The target is an antitoxin from Bacteroidota.

Target sequence: MAYEEVLTYLQDVLDAIDDMQSCFVGFPNRYDLFENDIMRRCVVERKVEIMGEAINRIRKVDASVVIPNARAIIDTRNRIIHAYDNVQADFLWSLVIRHIPELKKDIECIIADYEEQYNRENNPDFPLG

Starting binder sequence: STPEEEARFREFQAMARPHLEQVLRNARERGDWFTTAWMEGDLDKLAQADPRNAAAGQKLYRPLAETVRDVAPDVSLDGLERAGRVLQ

All structures and binding outcomes here are computer predictions, not measurements.

The first candidate carries D42S in binder helix 2, where D42 lies against the similarly charged D90 of the target. With this swap, the complex is predicted to be far more stable. S42 forms a hydrogen bond to D90, so the gain probably comes from replacing repulsion between carboxylates with a favorable polar contact. This candidate becomes the template, the best design so far, on which further swaps are made.

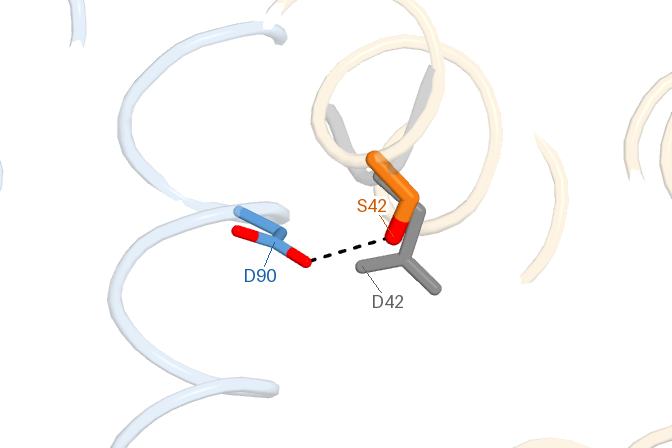
D42S is shown beside target D90, with the old side chain gray, the new one orange and the target blue. Here and below, any dashes link polar atoms that lie close in one sampled model; the discussion ignores those that don't recur across predictions.

D70H alters a helix 3 aspartate that only grazes target Y84. Predicted binding by this variant resembles that of the template, which is retained. H70 just reaches target R79 and A83, suggesting that neither side chain contributes much here.

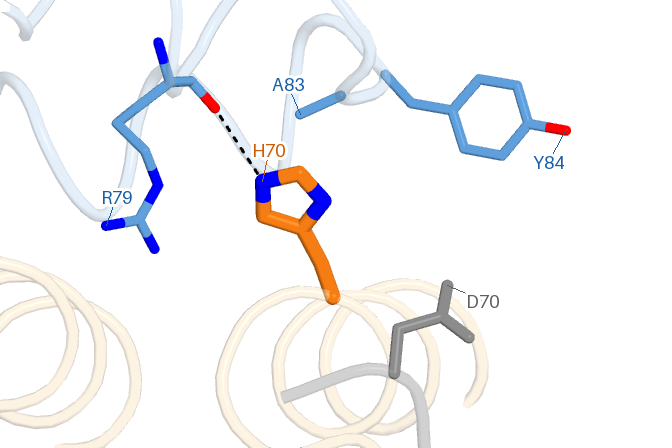
D70H is shown with target R79, A83 and Y84.

E40D shortens a helix 2 glutamate that hydrogen-bonds to target S94 and H99 and rests against R98. Introduced into the template, it severely impairs modelled binding and is dropped. D40 keeps the contacts with R98 and H99 but loses the bond to S94. Since the charge is unchanged, side-chain reach appears to matter.

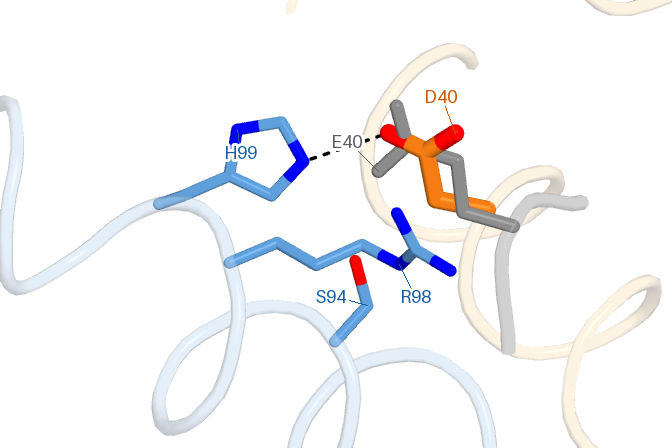
E40D is shown with target S94, R98 and H99.

D44W replaces a helix 2 aspartate that lies against target W93, hydrogen-bonds to it and forms a salt bridge with R98. According to the model, the swap likely diminishes binding greatly, so D44 stays. The variant has no reliable bound structure, but tryptophan cannot form the salt bridge and may be too large for the site.

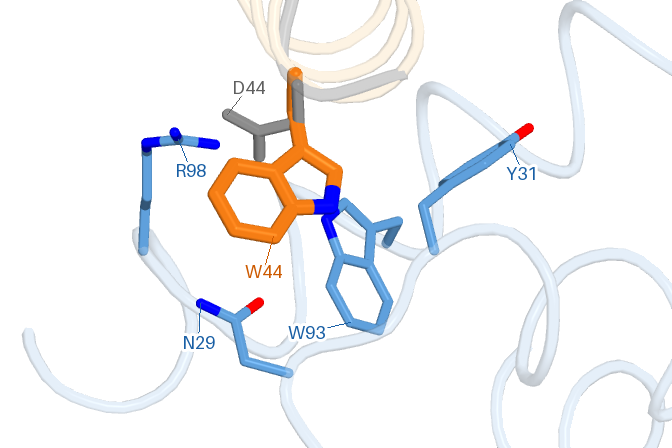
D44W is overlaid on the template's pose, with target N29, Y31, W93 and R98.

G41H adds a side chain where helix 2 passes close to target D90, W93, S94 and R98, making only faint contact. Applied to the template, it is predicted to be highly detrimental and is not kept. The model cannot place the variant with confidence. Glycine plausibly allows a close approach of the helix that an imidazole ring would obstruct.

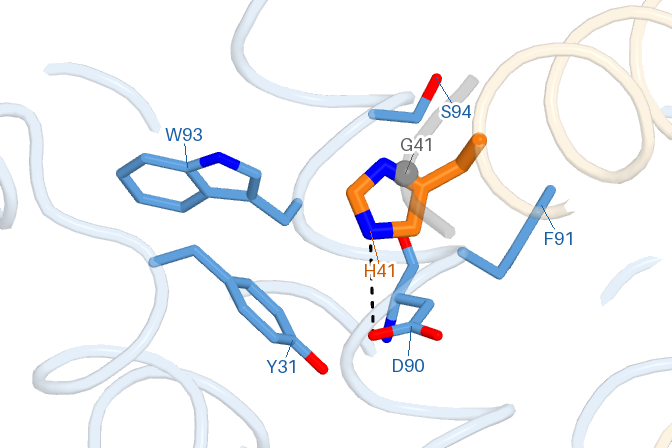
G41H is shown with target Y31, D90, F91, W93 and S94.

P63A exchanges a helix 3 proline that lightly touches target N86. If the binder acquires this swap, the complex is expected to be more stable, and P63A joins the template. A63 merely brushes target V87, but contacts shift along helix 2. Binder F34 trades target V87 for T76, binder W38 trades target D90 for F91, and the backbone of binder A37 bonds to target S94. Alanine suits a helix better than proline, so the benefit may be indirect, through the way the helices sit.

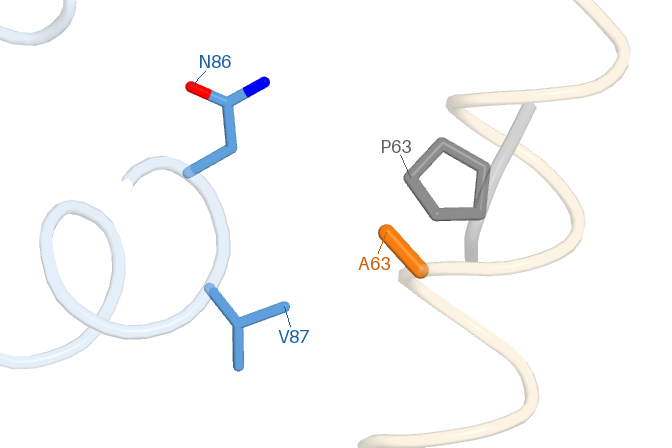
P63A is shown with target N86 and V87.

The next candidate combines A37N and D44M in helix 2. A37 contacts target F91 and bonds through its backbone to S94, while D44 engages target W93 and R98. Computed binding trails far behind that of the template, and neither swap is kept. N37 forms hydrogen bonds to target S94 and H99 and to the backbone of F91 and L95. M44 lies against target W93, S94 and R98 but lacks the aspartate's hydrogen bond and salt bridge. That loss, or the cost of burying a polar amide at position 37, could be responsible, but the effects are not separated.

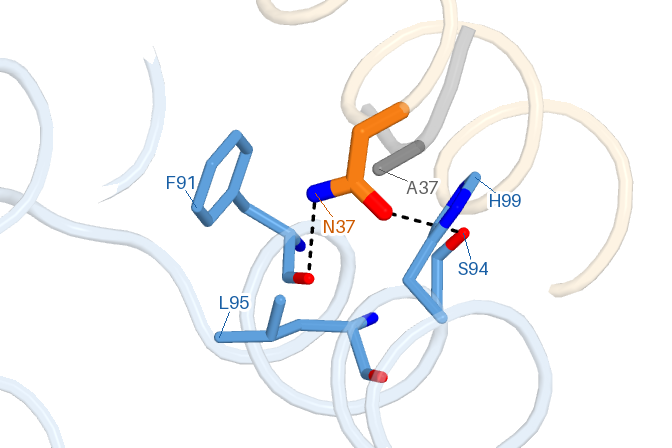
A37N is shown with target F91, S94, L95 and H99.

E40Y puts an aromatic ring in place of the glutamate that bonds to target S94 and H99 beside R98. In the template, this change sharply weakens predicted binding and is discarded. No dependable pose emerges. Tyrosine is bulky and uncharged, and its hydroxyl probably cannot reproduce the carboxylate's hydrogen bonds.

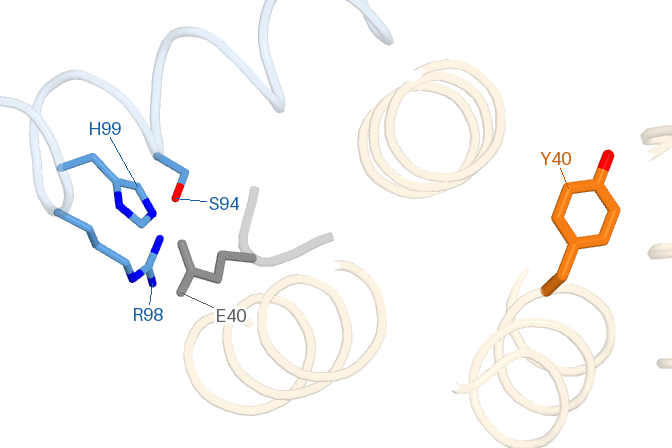
E40Y is overlaid on the template's pose, with target S94, R98 and H99.

W33T replaces a helix 2 tryptophan that spreads across target N69, A72, I73, F91, L95 and H99. The model indicates that binding likely falls steeply, so W33 remains. T33 scarcely reaches target R71 and A72, and binder K45 loses its salt bridge to target D90. Threonine seems too small to cover this largely hydrophobic patch.

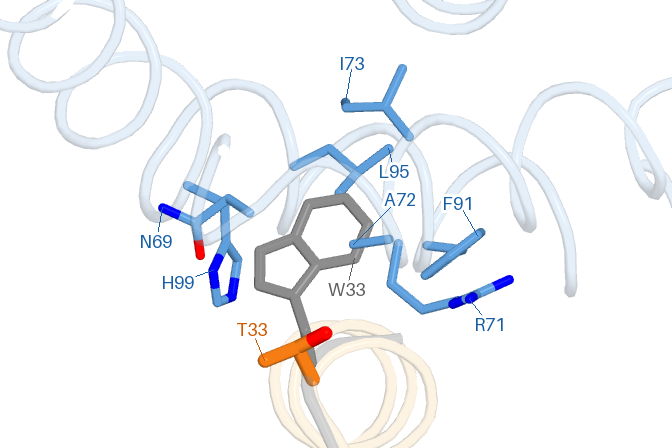
W33T is shown with target N69, R71, A72, I73, F91, L95 and H99.

E40I substitutes a branched hydrocarbon for the glutamate bonded to target S94 and H99. In this binder, the swap is predicted to be very harmful to binding, and the template is unchanged. Its contacts cannot be assigned reliably, although an isoleucine side chain could neither accept those hydrogen bonds nor complement the charge of target R98.

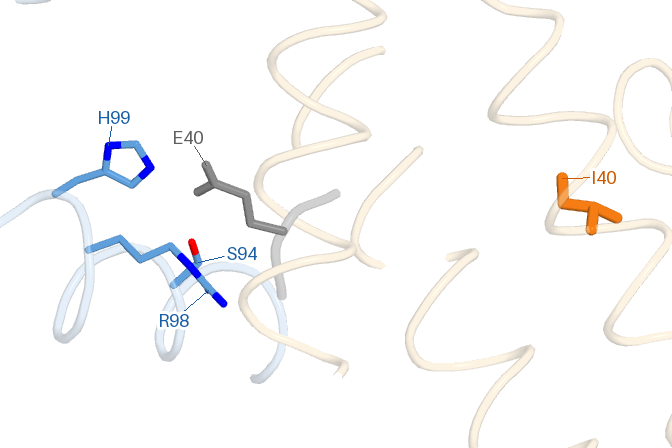
E40I is overlaid on the template's pose, with target S94, R98 and H99.

D44W is tested again, now in a template containing A63, where D44 still pairs with target W93 and R98. With tryptophan in place, the complex is expected to be far less stable, and the swap is set aside. The pose is again uncertain. The repeat supports the inference that this site prefers a compact, acidic residue.

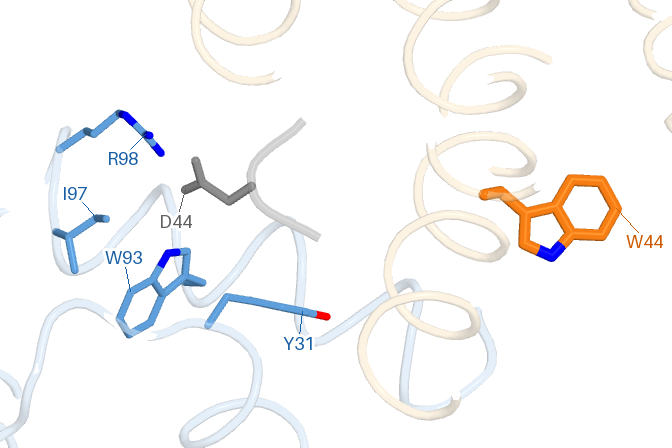
D44W is overlaid on the template's pose, with target Y31, W93, I97 and R98.

A37V and W38V change neighboring helix 2 residues together. A37 touches target F91 and makes a backbone bond to S94, while W38 contacts target A83, V87 and F91 and hydrogen-bonds to the V87 backbone. Predicted binding by this candidate far surpasses that of the template, and both swaps are carried forward. V37 keeps the alanine's interactions and adds packing against target S94, L95 and H99. V38 still meets target V87 and F91. Elsewhere, binder Q48 and E66 gain hydrogen bonds to target N29 and N86, respectively. Fuller nonpolar packing at position 37 and less bulk at 38 may let the surfaces fit more closely, though neither swap can be credited alone.

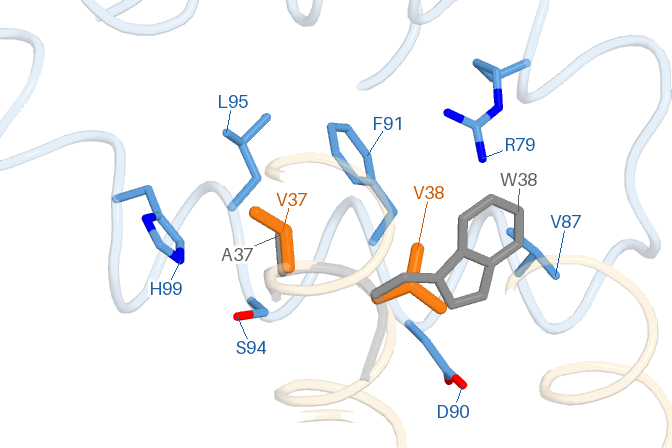
A37V and W38V are shown with target R79, V87, D90, F91, S94, L95 and H99.

E40L places leucine where the glutamate continues to contact target S94, R98 and H99. Swapped into the new template, it strongly impairs computed binding and is not adopted. The model finds no trustworthy bound arrangement. Leucine is close to glutamate in size, so together with the aspartate, tyrosine and isoleucine variants, this suggests that the site needs both the carboxylate and its reach.

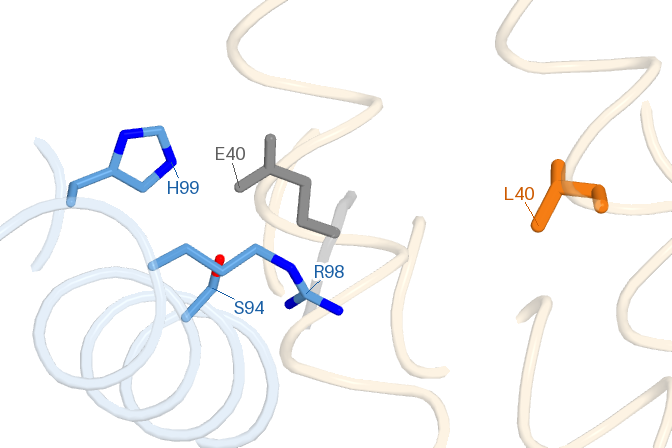
E40L is overlaid on the template's pose, with target S94, R98 and H99.

Another candidate pairs W33Q with T67L. W33 covers target N69, A72, I73, F91 and L95, and T67 in helix 3 rests on target V87. From what the model says, the pair likely diminishes binding, so the template stands. Q33 touches N69 and bonds to the A72 backbone but leaves I73, F91 and L95. L67 contacts target N86, V87 and D90, while binder K45 loses its salt bridge to D90 and binder E66 its bond to N86. Reduced hydrophobic cover at position 33 would agree with the W33T result, but T67L may also contribute.

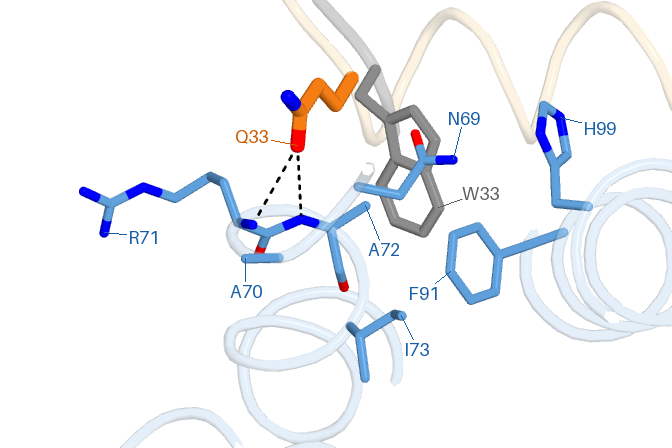
W33Q is shown with target N69, A70, R71, A72, I73, F91 and H99.

D70G removes a helix 3 side chain from a residue that now contacts target A83, Y84 and V87 and hydrogen-bonds to the Y84 backbone. Applied to the template, it is predicted to be neutral for binding and is not carried forward. G70 retains only a marginal contact with Y84, implying that the aspartate's interactions bring little net benefit.

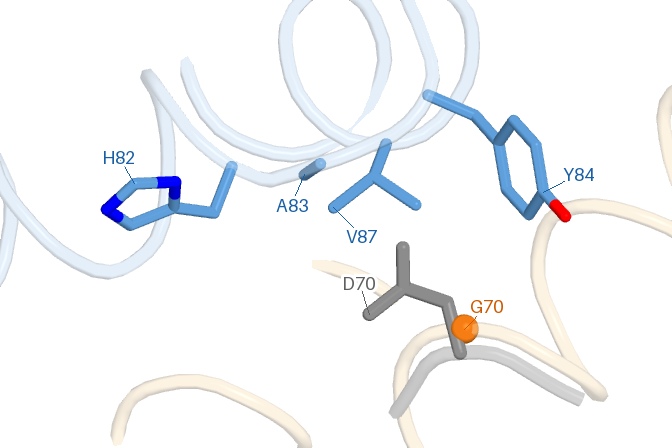
D70G is shown with target H82, A83, Y84 and V87.

D70R reverses the charge of the same residue beside target A83, Y84 and V87. Assuming the binder acquires it, the modelled complex is about as stable as before, and D70 is retained. R70 forms a salt bridge with target D85 and lies against V87. With histidine, glycine and arginine all tolerated, the position probably sits at the rim of the interface, where water competes for polar contacts.

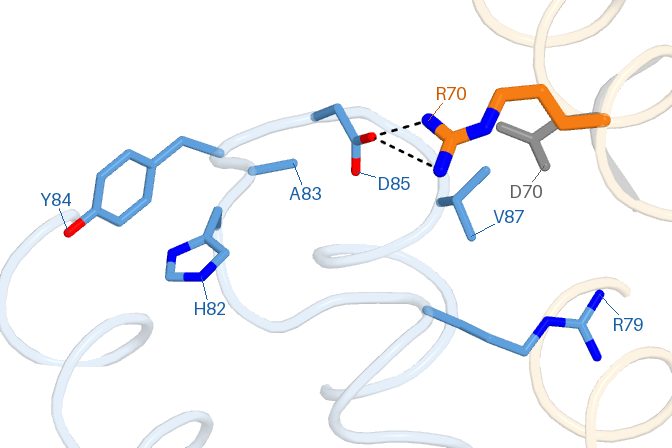
D70R is shown with target R79, H82, A83, Y84, D85 and V87.

The best design overall carries A37V, W38V, D42S and P63A. It is predicted to bind far better than the starting binder, and its interface is modelled with confidence.

Final binder sequence: STPEEEARFREFQAMARPHLEQVLRNARERGDWFTTVVMEGSLDKLAQADPRNAAAGQKLYRALAETVRDVAPDVSLDGLERAGRVLQ

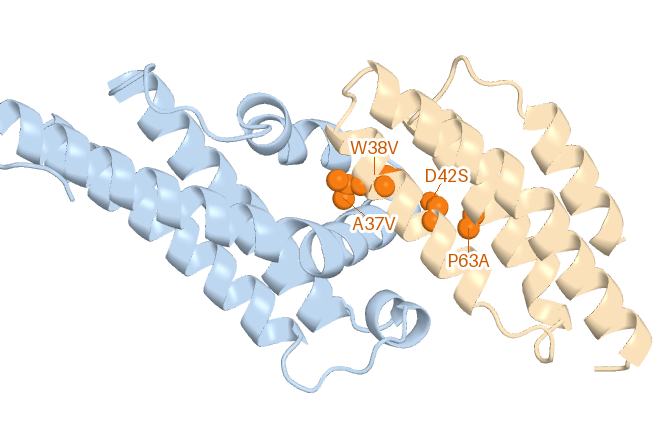
The final complex is shown with the target pale blue, the binder pale orange and the side chains that differ from the start as orange spheres.

For this target, the predictions favor an interface carried by binder helix 2. Its nonpolar part has a large aromatic residue at position 33 over target A72, I73, F91 and L95, and compact hydrophobic residues at 37 and 38, tested as a valine pair, against target V87, F91 and L95. Its polar part has glutamate at 40 for target S94 and H99, aspartate at 44 for target W93 and R98, and a small, neutral hydrogen-bond donor at 42 facing target D90. Glycine is preferred to histidine at 41, and binder F34, K45 and Q48 supply further contacts. In helix 3, alanine is favored over proline at 63, while position 70 accepts varied side chains. The predictions disfavor a negative charge at 42, a smaller polar residue at 33, bulk at 41, shortening or removing the acid at 40, and a large nonpolar residue at 44.